Mutations at the interface of an antibody Fv with fatty acid binding protein 7

The target is fatty acid binding protein 7, brain, b, from Characoidei, a member of a family of small intracellular lipid carriers. The site spans a helical region and neighbouring loops and strands, and the binder is an antibody Fv with a heavy and a light chain. All structures and outcomes described here are computed from predictions of the interface, and none is measured.

Target sequence: MDALCGSWKMVKSENVDDYLKALGHDDELRQIGNIVKPMITISQDGDTVVVKTETSVKSSESSFILGQELDHTTIDNRNCKSVVYVDEGQLVHVQKWDGNVTTITREVKDGQMIVTLTFEDAVAVCAYDRV

Starting design: VH: EVQLVESGGGLIQPGGSLRLSCAASGFTFSRSWMSWVRQAPGKGLEWVSVIQTNGSTNYADSVKGRFTISRDNSKNTLYLQMNSLRAEDTAVYYCARRLFDIFSYWGQGTLVTVSS VL: DIQMTQSPSSVSASVGDRVTITCRASQGIGAYTAWYQQKPGKAPKLLIYASDILRSGVPSRFSGSGSGTDFTLTISSLQPEDFATYYCQQGYDDDETTFGPGTKVDIK

Folding the sequences together gives this model.
């Protein structure tokens, strides 16, 4: 967890459009999603993890208590139940909504934060540099 | 080809009620936040209300307690129930799709006139 | 709530002129500003979002800029079809959004 704390800027992404399409987003939202380069700030105080996401079109900040399911409105306007936990050095975020489940993992690899977004057969991978 | 078509406007006396409808097509209505935005004759744009995909709502202070936004995802239809209407509610009411915090699609509007 | 002001309230210009419209927010809003064009009797049309991103299908003579509290919409070479009222909008506040009062552009 300590390695993930700090501010990170997206420098590379793969398959984000496929992921957003699998989530059911229309063409206009996907066009915006393909051009944004988020900045993510992660902080932790005890069992509380705060994730702030800033893009050119919207900013979002969410507080999670590790292992606790809570209501969460995502930056792409989904109303879900979220649980966040640490597994083998990865920060795992599971989102459930409308009978669907998507999983977002965050890990530090070679000095970058690698974020993997998985829904059904779609897998997006995003690389972030520390700011 | 996105379409938003408002209906239900008309002339009503102060204190009366109207229900506006907005039929949506050409986009995924059930996964979109929807809003009403109004414009009094000769005046600027005023946001009125928003409804999220899960039915959560918010309202401008000027209409809280009097207006109720709702949606029927099976019919791709947005509604605005307007009660206790006042002269200052006279406006063209636009149905708009809210994409993040911007309004990407707009209907052509329906006129509500509140006059004795 | 966040107040948006616009300047000028109206402008008359000739075809080919450069027109600049400014918008000011009552507090810092980053780049979370959008611009809309509204022609008489028509619904507003989104032109620019995120302060400077041109919506697909909008002519390249339109551009936006600004961050923080001060934002600008520029029409580099005014055309007869650009007769309209232009509104800025803050998208910073998740609960409530506000529009500027509008700038009317008349073409001589």
């Amino acid at each position: 967890m300590d390695a993930l704390c700090g501010s990170w800027k997206m420098v590379k992404s793969e398959n984000v459009d496929d992921y957003l399409k699998a989530l059911g987003h229309d063409d206009e939202l996907r066009q915006i999603g393909n051009i944004v380069k988020p900045m993510i700030t992660i902080s932790q105080d005890g069992d509380t993890v705060v994730v702030k996401t800033e893009t050119s079109v919207k900013s979002s900040e969410s507080s999670f208590i590790l292992g606790q399911e809570l209501d969460h409105t995502t930056i792409d306007n989904r109303n879900c139940k979220s649980v966040v936990y640490v597994d083998e050095g990865q920060l795992v975020h599971v989102q459930k909504w409308d009978g669907n489940v998507t999983t977002i993992t965050r890990e530090v690899k070679d000095g970058q934060m690698i974020v993997t977004l998985t829904f059904e057969d779609a897998v997006a991978v995003c690389a972030y540099d520390r700011v | 080809e996105v379409q938003l078509v408002e209906s239900g406007g008309g002339l009503i006396q102060p204190g009366g009620s109207l229900r506006l409808s907005c039929a949506a097509s050409g986009f995924t209505f059930s996964r979109s936040w929807m809003s009403w935005v109004r414009q009094a004759p000769g005046k600027g744009l005023e946001w009125v209300s928003v409804i999220q995909t899960n039915g959560s709502t918010n309202y401008a202070d000027s209409v809280k307690g009097r207006f109720t936004i709702s949606r029927d995802n099976s019919k791709n239809t947005l509604y605005l129930q307007m009660n206790s209407l006042r002269a200052e509610d006279t406006a063209v009411y636009y149905c708009a799709r809210r994409l993040f915090d911007i309004f990407s699609y707009w209907g052509q509007g329906t006129l509500v006139t509140v006059s004795s | 709530d966040i107040q948006m002001t616009q300047s000028p309230s109206s402008v008359s210009a000739s075809v080919g002129d450069r027109v600049t419209i400014t918008c000011r927010a009552s507090q810092g809003i980053g780049a979370y500003t959008a611009w809309y064009q509204q022609k008489p009797g028509k619904a507003p049309k989104l032109l620019i979002y995120a302060s400077d991103i041109l919506r697909s299908g909008v002519p390249s003579r339109f551009s936006g800029s600004g961050s923080g509290t001060d934002f600008t919409l520029t029409i580099s070479s005014l055309q007869p079809e650009d007769f309209a009222t232009y509104y800025c909008q803050q998208g910073y506040d998740d609960d409530e959004t506000t529009f500027g009062p509008g700038t009317k552009v008349d073409i001589k």

Residues are numbered sequentially along each chain, without an antibody numbering scheme. Each mutant is made from the best design so far and compared with it.

The first mutant changes light Thr33 to Leu, at a CDR-L1 position with no persistent contact with the target. It ranks about the same as the starting design, and threonine stays. Leucine forms no lasting contact either, which probably explains the indifference.

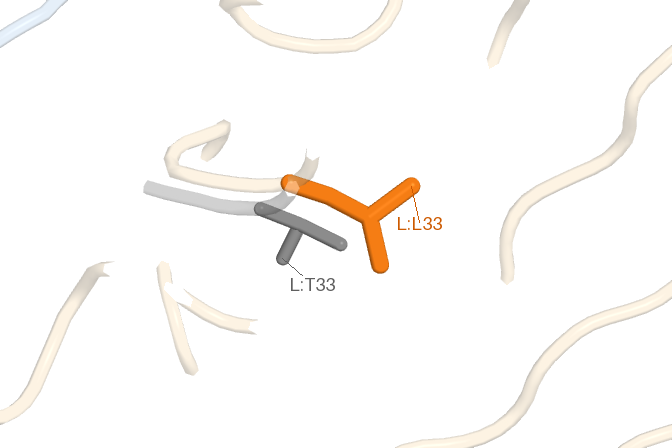
Light Thr33 to Leu, with the old side chain gray and the new one orange; target residues, blue elsewhere, are too distant to appear. Dashes in these pictures mark polar contacts in a single prediction; the text goes by what most predictions agree on, which may be fewer bonds.

Heavy Leu99 to Phe alters a CDR-H3 residue that rests against target Glu28, Leu29 and Ile32. The result is a large predicted loss. Of these partners, phenylalanine retains only Leu29, suggesting that a rigid ring fits this helical surface less well than a branched aliphatic chain.

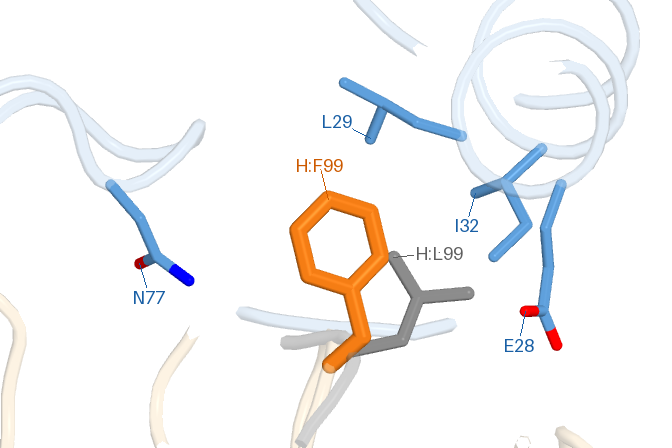
Heavy Leu99 to Phe, beside target Glu28, Leu29, Ile32 and Asn77.

The next mutant combines heavy Phe100 to Met with light Tyr49 to Glu. The phenylalanine lies against target Leu29, Ile32, Val57 and Lys58, and the tyrosine, a framework residue, shares Ile32 and Val57. The pair ranks far worse. The complex cannot be modelled reliably, so new contacts are unknown. Removing aromatic rings and bringing a charge to a largely nonpolar patch could each be costly.

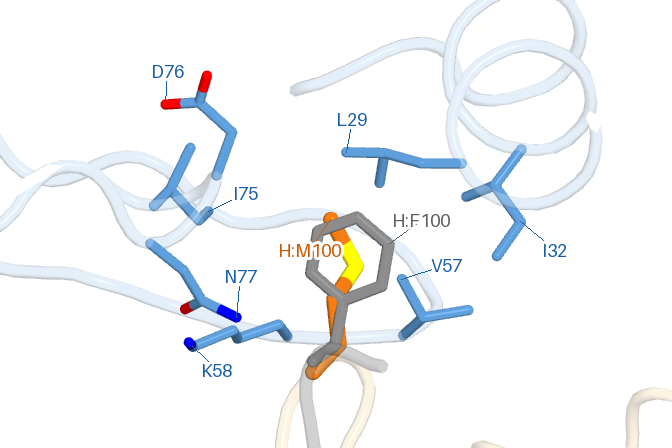
Heavy Phe100 to Met, among target residues including Leu29, Ile32, Val57 and Lys58.

In CDR-H1, heavy Trp33 to Tyr replaces a ring that touches target Thr73 and Asn77 and hydrogen bonds to the Asn77 backbone. This mutant ranks better and becomes the best design so far. Tyrosine keeps only the packing against Asn77, and heavy Asn54 loses its contact with target Asn79. However, the backbone of heavy Thr28 now hydrogen bonds to target Asp26, and heavy Arg31 gains packing and a hydrogen bond with target His25. A smaller residue may let the loop settle more favorably against the target.

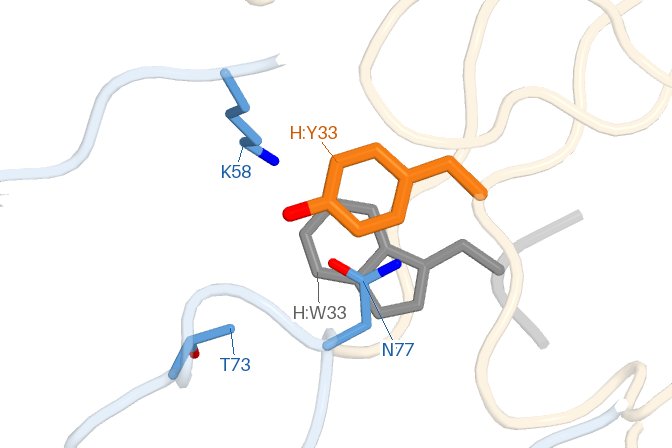
Heavy Trp33 to Tyr, with target Lys58, Thr73 and Asn77.

Heavy Arg97 to Met changes the CDR-H3 residue that forms salt bridges with target Asp26 and Glu28. The mutant is expected to be a much weaker binder. No dependable arrangement of the complex emerges, plausibly because neutral methionine cannot balance these neighbouring carboxylates.

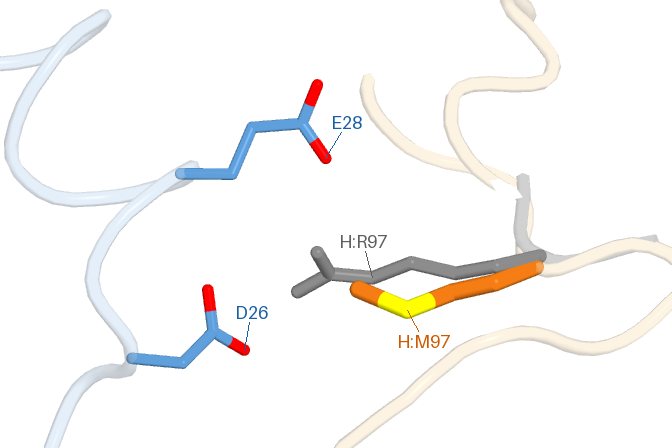
Heavy Arg97 to Met, overlaid on the earlier design's pose, with target Asp26 and Glu28.

Light Arg55 to Phe concerns another salt bridge to target Glu28, this one from CDR-L2. A large predicted loss follows. The ring still touches Glu28 but offers no positive charge, so contact alone appears to be a poor substitute for the ion pair.

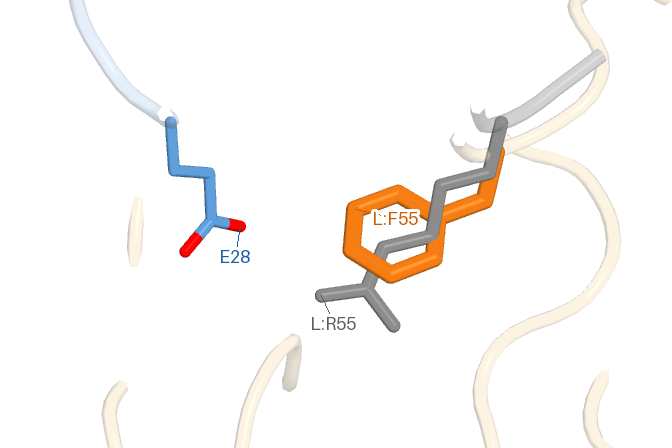
Light Arg55 to Phe, next to target Glu28.

Heavy Phe100 to Val exchanges the ring lying across target Leu29, Ile32, Val57 and Lys58 for a short branched chain. It ranks far worse, and its placement on the target is uncertain. Valine is hydrophobic but probably lacks the reach to span the helix and the adjacent loop.

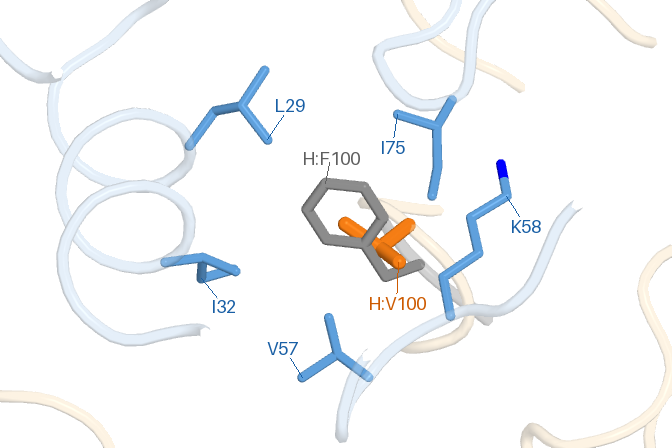
Heavy Phe100 to Val, with target Leu29, Ile32, Val57, Lys58 and Ile75.

Light Ala50 to Ile enlarges a CDR-L2 side chain that sits against target Ser56. The predicted loss is large, and alanine stays. The model gives no trustworthy contacts, but one reading is that a space suited to a methyl group cannot accommodate isoleucine.

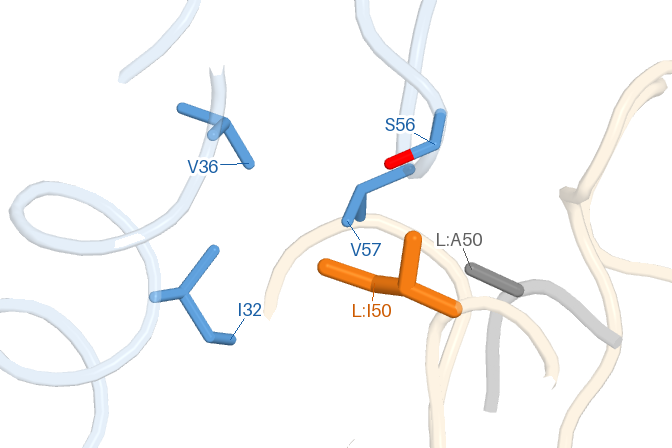
Light Ala50 to Ile, near target Ile32, Val36, Ser56 and Val57.

Heavy Tyr33 to Ala is then paired with heavy Leu99 to Phe. The tyrosine contacts target Asn77, while the leucine contacts target Glu28, Leu29 and Ile32. This combination is expected to bind much more weakly. Alanine only grazes Asn77, and although phenylalanine keeps the leucine's partners this time, hydrogen bonds from heavy Thr28, Arg31 and Ser104 to the target disappear. Since Leu99 to Phe is costly alone in the starting design, the loss cannot be assigned to alanine.

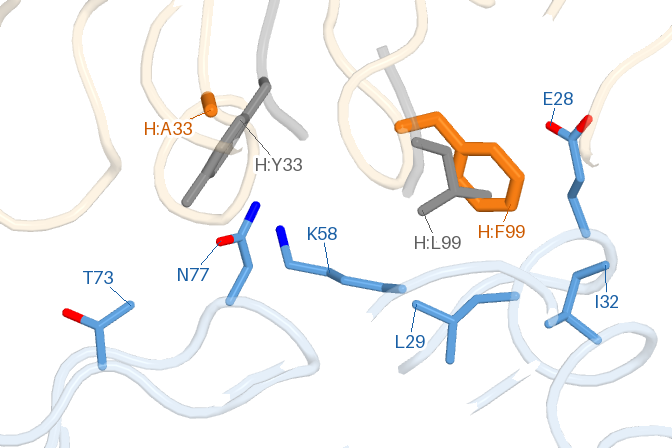
Heavy Tyr33 to Ala and Leu99 to Phe, with target Glu28, Leu29, Ile32, Lys58, Thr73 and Asn77.

Another mutant joins heavy Tyr33 to Gln with heavy Phe103 to Leu. The tyrosine lies against target Asn77, whereas the phenylalanine, in CDR-H3, has no stable target contact. Together they give a predicted gain, and both are carried forward. Glutamine hardly reaches Asn77, and leucine remains without a steady partner. Elsewhere, heavy Thr53 meets target Asn77 and light Asp94 forms a salt bridge with target Lys58, while heavy Tyr105 loses its hydrogen bond to target Glu28. The benefit may come indirectly from shifted loops, and neither mutation can be credited separately.

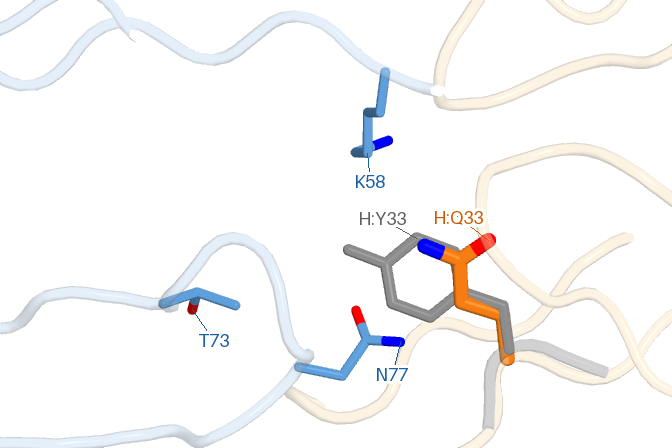
Heavy Tyr33 to Gln, with target Lys58, Thr73 and Asn77.

Heavy Thr28 to Tyr places a ring on a CDR-H1 residue whose backbone hydrogen bonds to target Asp26. The mutant ranks worse and is not kept. Tyrosine preserves that bond and adds packing against target Gly24, so the contacts do not explain the loss.

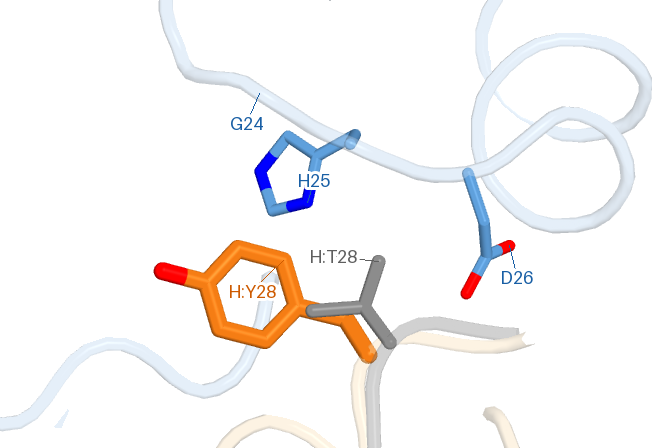
Heavy Thr28 to Tyr, beside target Gly24, His25 and Asp26.

In the same loop, heavy Arg31 to Phe replaces a residue that lies against target His25 and Arg78. The arginine also hydrogen bonds to target His25, to the backbone of target Leu23 and, through its own backbone, to target Asn77. The mutant is expected to be a stronger binder and becomes the best design so far. Phenylalanine gives up the hydrogen bonds and nestles against target Gly24, His25, Arg78 and Trp97. A flat ring probably suits these aromatic neighbours, and it avoids placing a positive charge beside Arg78.

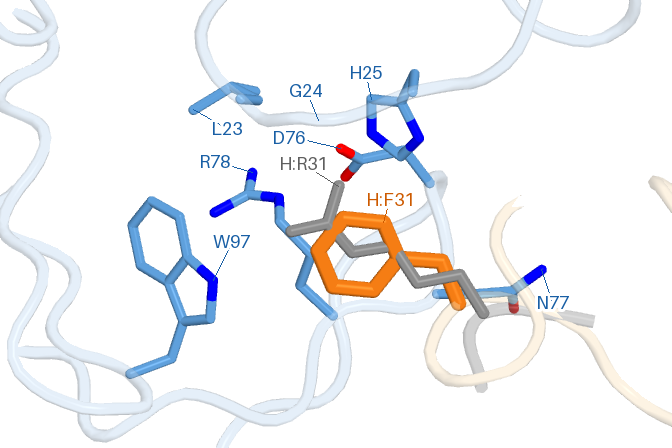
Heavy Arg31 to Phe, among target residues including Gly24, His25, Arg78 and Trp97.

Heavy Arg97 to Trp puts a large aromatic residue where arginine pairs with target Asp26 and Glu28. It ranks far worse. Tryptophan touches Asp26, but the salt bridges are gone, as are the contacts of heavy Phe27 with target Asp26 and light Ile53 with target Ile35, and the hydrogen bond from heavy Ser104 to target Glu28. Taken with the methionine mutant, this suggests that bulk cannot replace positive charge here.

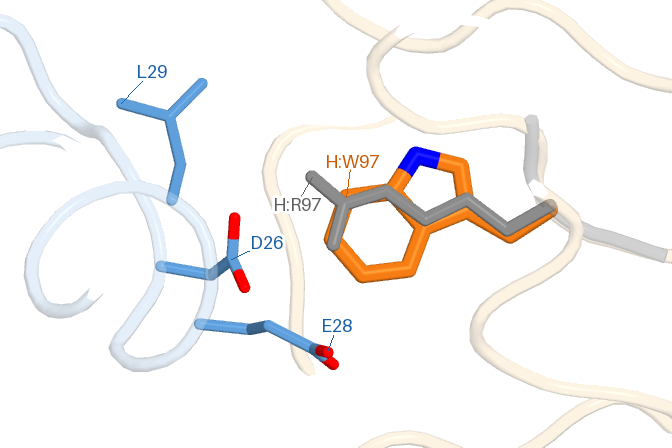
Heavy Arg97 to Trp, with target Asp26, Glu28 and Leu29.

Heavy Tyr105 to Phe removes the hydroxyl from a CDR-H3 ring resting on target Glu28. The ranking is essentially unchanged, and tyrosine is retained. Phenylalanine makes the same contact, and heavy Leu99 regains its packing against target Ile32. The hydroxyl no longer hydrogen bonds to Glu28 in this background, which may be why it is dispensable.

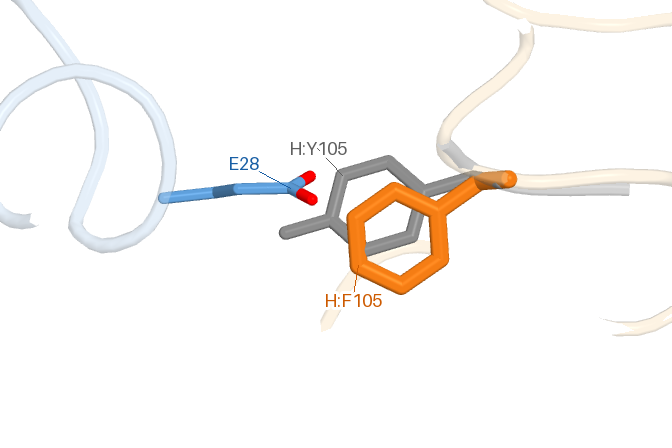
Heavy Tyr105 to Phe, next to target Glu28.

Heavy Phe31 to Ile and heavy Phe100 to Leu together exchange aromatic side chains for aliphatic ones. The first ring contacts target Gly24, His25, Arg78 and Trp97, and the second target Leu29, Ile32, Val57 and Lys58. The outcome is a large predicted loss. Isoleucine reaches only His25, while leucine keeps its predecessor's partners. Target Glu28 also loses its salt bridge with heavy Arg97, its hydrogen bond with heavy Ser104 and its packing with heavy Tyr105. Poorer filling at either position could unsettle the interface, and their effects cannot be separated.

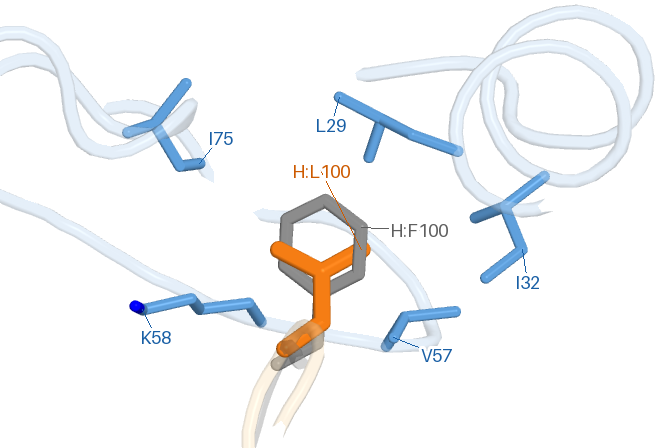
Heavy Phe100 to Leu, with target Leu29, Ile32, Val57, Lys58 and Ile75.

The best design overall carries heavy Arg31 to Phe, heavy Trp33 to Gln (by way of tyrosine) and heavy Phe103 to Leu, with the light chain unchanged. It ranks far better than the starting design, and its interface is predicted with confidence.

Final design: VH: EVQLVESGGGLIQPGGSLRLSCAASGFTFSFSQMSWVRQAPGKGLEWVSVIQTNGSTNYADSVKGRFTISRDNSKNTLYLQMNSLRAEDTAVYYCARRLFDILSYWGQGTLVTVSS VL: DIQMTQSPSSVSASVGDRVTITCRASQGIGAYTAWYQQKPGKAPKLLIYASDILRSGVPSRFSGSGSGTDFTLTISSLQPEDFATYYCQQGYDDDETTFGPGTKVDIK

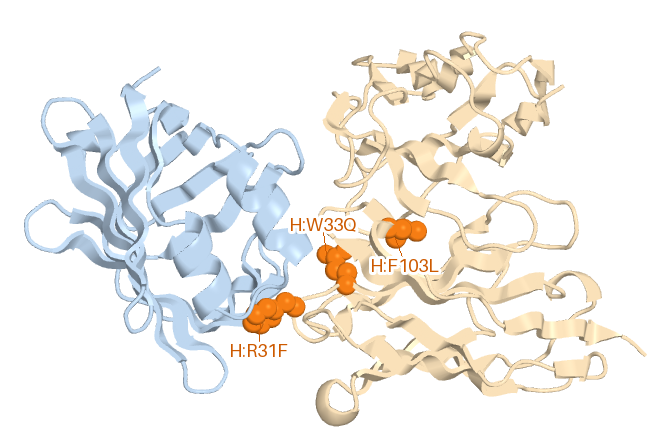
The whole final complex, with the target pale blue, the binder pale orange and side chains that differ from the start as orange spheres.

Against this target, the predictions favor positive charge facing Asp26 and Glu28, supplied by heavy Arg97 and, for Glu28, also by light Arg55. The largely nonpolar surface around target Leu29, Ile32 and Val57 is best served by a large hydrophobic ring at heavy position 100, with leucine at heavy position 99 and light Tyr49 alongside, although that tyrosine is never varied alone. An aromatic residue at heavy position 31 suits the patch formed by target Gly24, His25, Arg78 and Trp97. Heavy position 33 appears to prefer something smaller than tryptophan, with glutamine favored in combination with heavy Leu103. In the final model, light Tyr32 also lines target Thr55 to Ser59, and heavy Asp101 and light Asp94 pair with target Lys58, though these binder positions remain untested. The predictions disfavor neutral replacements for either arginine, a short side chain at heavy position 100, and added bulk at light position 50 or heavy positions 28 and 99.